A nanobody against bovine Pin1

The target is peptidyl-prolyl cis-trans isomerase NIMA-interacting 1 (Pin1) from Bos taurus.

Target sequence: MADEEKLPPGWEKRMSRSSGRVYYFNHITNASQWERPSGNSSGSGKNGQGEPTRVRCSHLLVKHSQSRRPSSWRQEKITRTKEEALELINGYIQKIKSGEEDFESLASQFSDCSSAKARGDLGAFSRGQMQKPFEDASFALRTGEMSGPVFTDSGIHIILRTE

Starting nanobody, numbered sequentially rather than by an antibody scheme: QVQLVETGGGLVQPGGSLRLSCTASGFTLSKFHMRWVRQAPGKGLEWLSGIGAYTGLRTYADSVKGRFTISRDNAKNTLYLQMNSLQPDDTAVYFCAAREPPTPRLRNRGERKVYWGQGTQVTVSS

The structures and binding effects described here may be plausible, but all are computed and none is measured.

1. Thr55Leu, in the nanobody's CDR2, makes predicted binding far weaker. Thr55 hydrogen-bonds to target Glu104 through both side chain and backbone, and rests against target Leu160 and Thr162. With leucine, the complex cannot be modelled reliably, so there are no new contacts to read. The likely cost is the missing hydroxyl, extra bulk in a snug site, or both. The starting design remains the parent sequence.

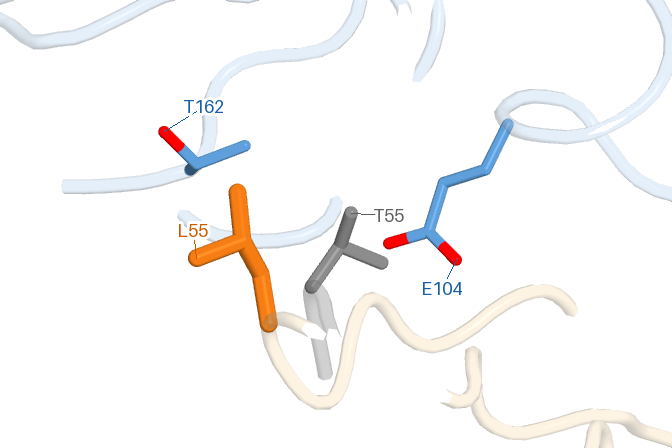
Thr55Leu near target Glu104 and Thr162, with the old binder laid onto the new pose, the old side chain gray, the new one orange and target residues blue. The close-ups each come from a single predicted structure, whose polar contacts are dashed; the text follows the consensus of the predictions, so the two can differ.

2. Val114Asp, in CDR3, leaves predicted affinity about the same. Neither side chain keeps a contact with the target. Elsewhere, binder Pro104 reaches target Lys117 and binder Leu106 meets target Trp73 and Ser108, while CDR2 loses backbone hydrogen bonds to target Glu104. These shifts may offset each other, and the change is not kept.

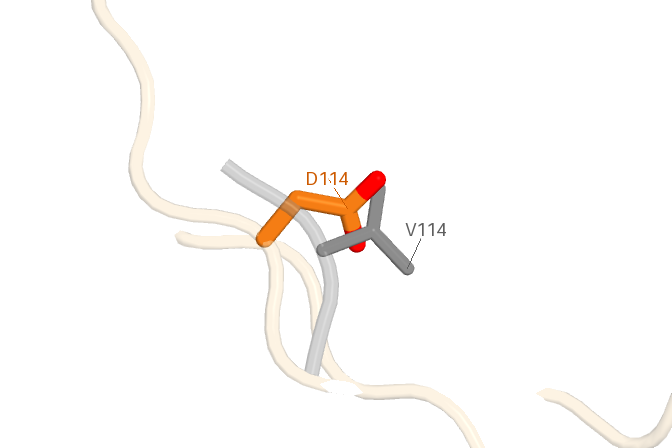
Val114Asp, with no target residue close enough to draw.

3. With His33Tyr, in CDR1, predicted binding is much stronger. Histidine lies against target Asp102 and Glu104, whereas tyrosine lies along target Gly99, Glu101 and Asp102 and hydrogen-bonds to the Gly99 backbone. Binder Arg112 also gains a salt bridge to target Glu101, though binder Tyr54 loses its backbone bond to Glu104. The longer aromatic side chain probably fits this acidic loop better. This candidate becomes the parent sequence.

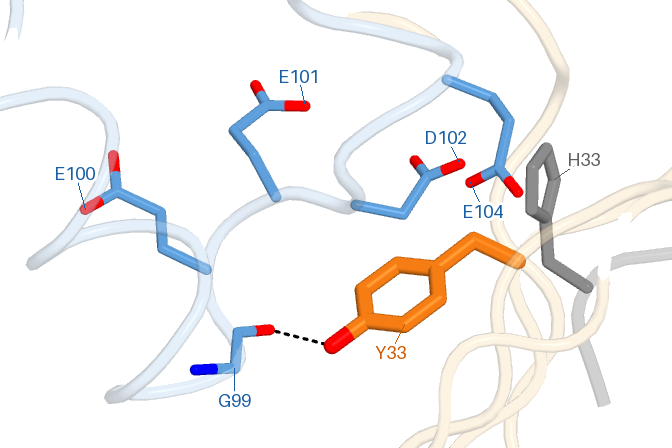
His33Tyr beside target Gly99, Glu100, Glu101, Asp102 and Glu104.

4. Glu111Gly, in CDR3, gives higher predicted affinity. Neither residue touches the target consistently, so the contacts do not explain the gain. Removing a negative charge may ease the approach to an acidic surface, or glycine may let the loop bend more comfortably next to binder Arg112. The change is carried forward.

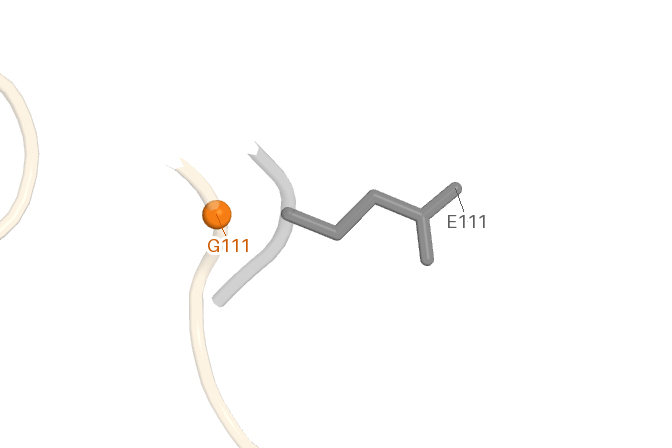
Glu111Gly, with no target residue within drawing range.

5. Predicted binding is essentially unchanged by Arg109Pro. This CDR3 position makes no lasting contact before or after, and it appears to tolerate both the loss of charge and a more constrained backbone. The parent sequence keeps arginine.

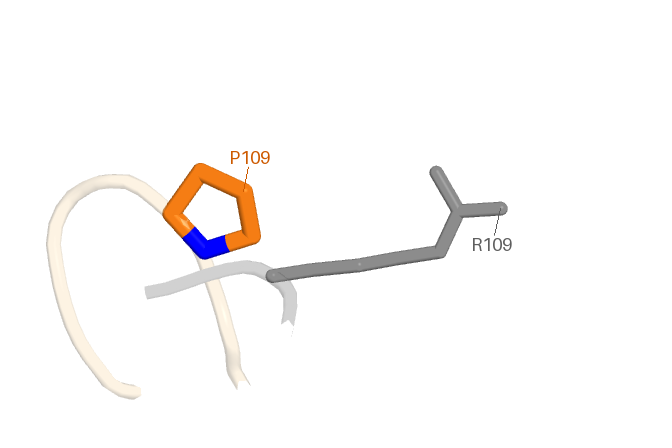
Arg109Pro, with no target residue near enough to show.

6. Val114Tyr yields far lower predicted affinity. Tyrosine, like valine, has no steady partner on the target, but contacts move elsewhere. Binder Tyr33 loses its hold on target Gly99 and Glu101, while binder Thr55, Leu57 and Asp62 add contacts with target Glu104, Gly144 and Glu35, respectively. Since the smaller aspartate is tolerated here, the bulky ring may disturb how CDR3 sits, although the contacts alone do not establish a cause. Valine stays.

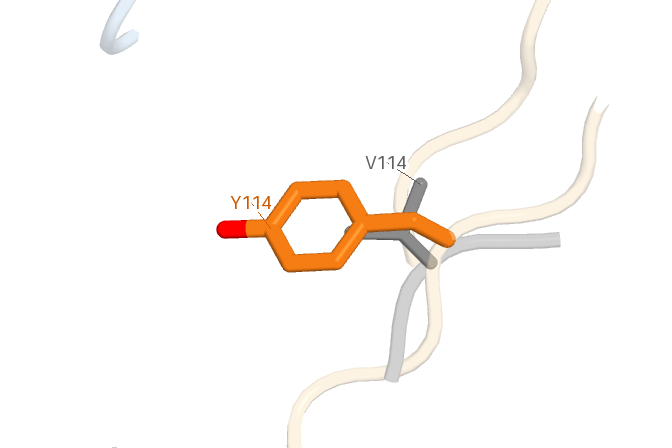
Val114Tyr, with the target too distant to draw.

7. Leu106Gln, in CDR3, has little effect on predicted binding. Neither residue engages the target steadily. Nearby, binder Pro104 picks up target Ser108 and Lys117, and binder Asn108 hydrogen-bonds to target Gln109, but these additions bring no net benefit. The candidate is set aside.

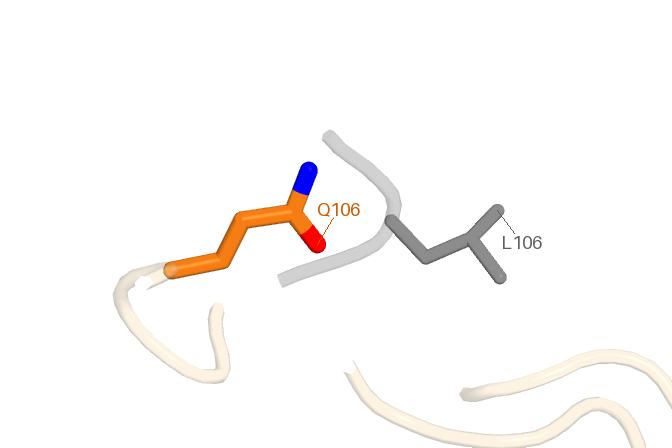
Leu106Gln, with the old binder laid onto the new pose and no target residue close enough to draw.

8. Pro102Leu, in CDR3, makes predicted binding stronger. Proline sits against Ser105 and Gln109 on a target helix; leucine keeps both contacts and adds backbone hydrogen bonds to target Ser105 and Ser108. Replacing proline frees an amide NH and relaxes the backbone, which plausibly lets the loop settle onto the helix. Binder Ala53 and Thr55 also regain backbone bonds to target Glu104. Binder Tyr33 lets go of target Gly99 and Glu101, so those contacts seem dispensable here. The change joins Tyr33 and Gly111 in the parent sequence.

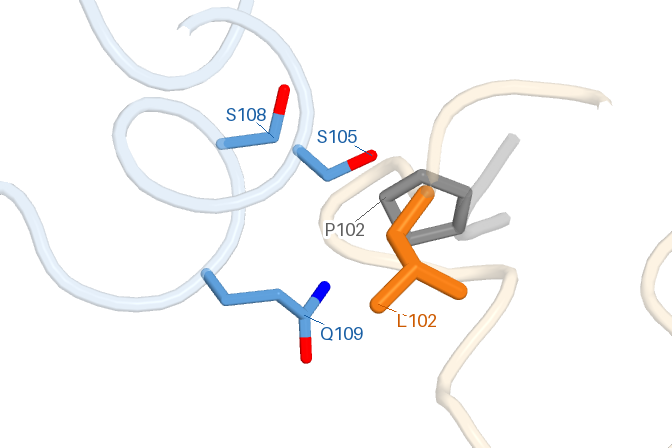
Pro102Leu with target Ser105, Ser108 and Gln109.

9. For Tyr54Asp, in CDR2, predicted affinity is level with that of the parent sequence. Tyrosine leans on target Arg119. Aspartate forms a salt bridge with it and a backbone hydrogen bond to target Glu104, but also brings its negative charge close to that glutamate. Attraction and repulsion may roughly cancel, and tyrosine is retained.

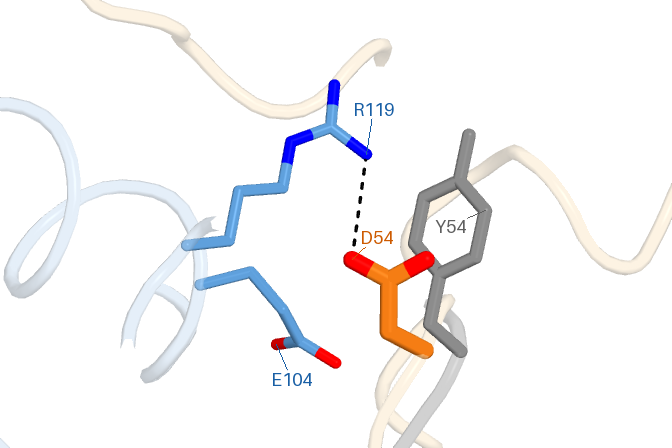
Tyr54Asp with target Glu104 and Arg119.

10. Predicted binding is much weaker with Thr59Arg, in CDR2. Arginine preserves threonine's contact with target Ile96 and adds a hydrogen bond to the backbone of target Gly144, but the nanobody shifts on the surface. Although binder Tyr33 recovers its loop contacts, binder Ala53 and Thr55 lose their backbone bonds to target Glu104, and Thr55 leaves target Leu160. Accommodating the long side chain probably pulls CDR2 out of place. The change is dropped.

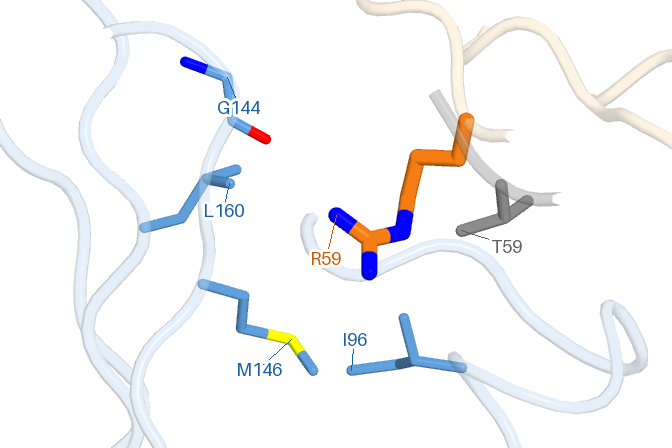
Thr59Arg among target Ile96, Gly144, Met146 and Leu160.

11. Leu102Asn makes no appreciable difference to predicted affinity. Asparagine still touches target Ser105 and Gln109 and keeps the backbone bond to Ser105, while trading the one to target Ser108 for a hydrogen bond to Gln109. That such different side chains do equally well suggests the earlier gain owes more to removing proline than to leucine's hydrophobicity. Leucine remains.

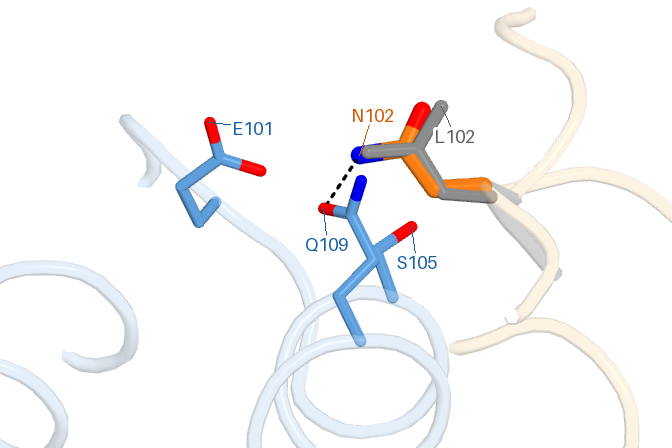
Leu102Asn near target Glu101, Ser105 and Gln109.

12. Arg107Thr, in CDR3, leaves predicted binding much as it is. Arginine only grazes target Gln109, while threonine sits against it, and binder Tyr54 gains a backbone bond to target Glu104. The closer fit apparently adds little, and the parent sequence stands.

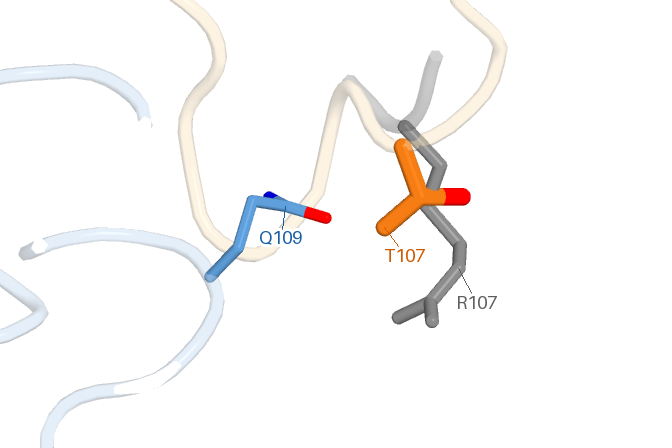
Arg107Thr beside target Gln109.

13. With Arg112Asp, in CDR3, predicted affinity is slightly lower. Arginine forms salt bridges with target Glu101 and Asp102 and a hydrogen bond with target Ser105. Aspartate keeps none of these, as expected for an acid facing an acidic patch, and some CDR2 contacts also lapse. New hydrogen bonds, from binder Arg99 to target Ser105 and from binder Tyr33 to target Gly99, may cushion the loss. Arginine is kept.

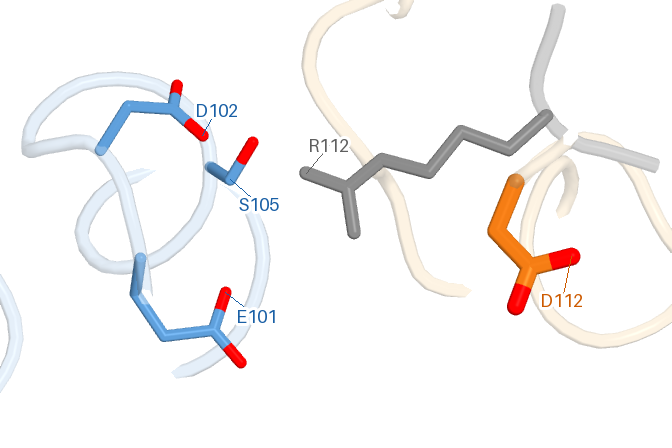
Arg112Asp with target Glu101, Asp102 and Ser105.

14. Thr55Ser matches the parent sequence in predicted binding. Serine retains the side-chain and backbone hydrogen bonds to target Glu104 but gives up threonine's packing, including that against target Leu160 and Thr162. Set beside the leucine result, this suggests that a small residue with a hydroxyl matters more than the packing of threonine's methyl group. The change is not adopted.

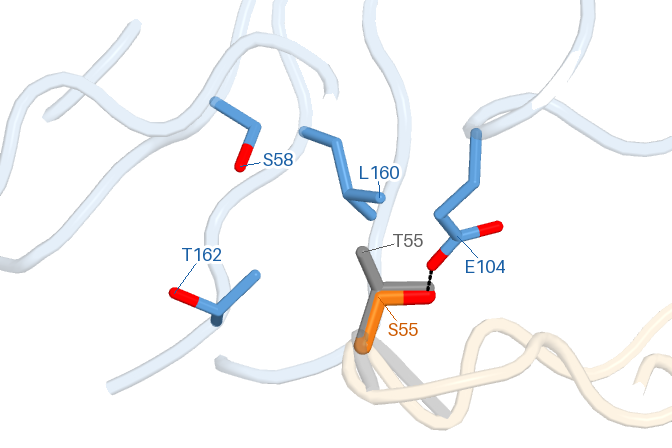
Thr55Ser among target Ser58, Glu104, Leu160 and Thr162.

15. Predicted affinity holds steady with Arg107His. Arginine's glancing contact with target Gln109 disappears and binder Asn108 hydrogen-bonds there instead, while binder Arg99 loses its salt bridge to target Glu101. With arginine, threonine and histidine all comparable, position 107 seems to contribute little. The parent sequence is unchanged.

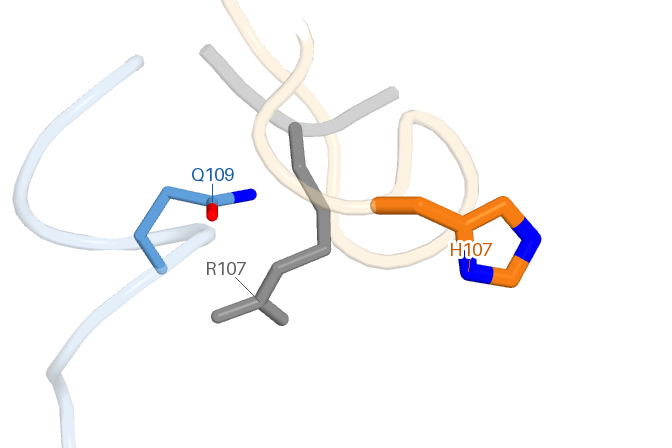
Arg107His near target Gln109.

The best design overall is candidate 8, which carries His33Tyr, Glu111Gly and Pro102Leu. Its predicted binding is far stronger than that of the start, and its interface is modelled with confidence.

Final sequence: QVQLVETGGGLVQPGGSLRLSCTASGFTLSKFYMRWVRQAPGKGLEWLSGIGAYTGLRTYADSVKGRFTISRDNAKNTLYLQMNSLQPDDTAVYFCAAREPLTPRLRNRGGRKVYWGQGTQVTVSS

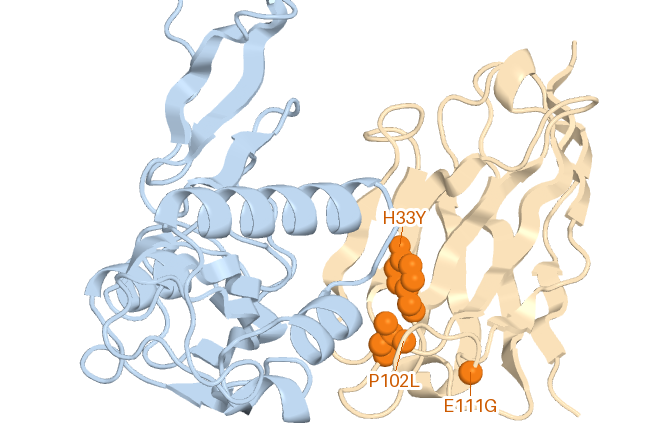
The whole final complex, with the target pale blue, the binder pale orange and the side chains that differ from the start as orange spheres.

The predictions favor a binder built around the target's acidic stretch from Glu100 to Glu104 and the helix that continues to Gln109. In CDR2, they favor threonine or serine at 55 to bond with target Glu104, and compact threonine at 59 against target Ile96. Tyrosine at binder position 33 suits target Asp102, and arginine at 112 is modestly preferred, joining binder Arg99 opposite target Glu101 and Asp102. CDR3 does better with glycine than glutamate at 111, and with leucine or asparagine at 102, where the backbone can bond to the helix. Binder Trp47, Leu57 and Lys65 also make contacts but, like Arg99, are untested.

The changes to avoid most, by these predictions, add bulk to the binder: leucine at 55, arginine at 59 and tyrosine at 114. Proline at 102 and acids at 111 or 112 cost less, while positions 54, 106, 107 and 109 accept the substitutions tried without a predicted gain.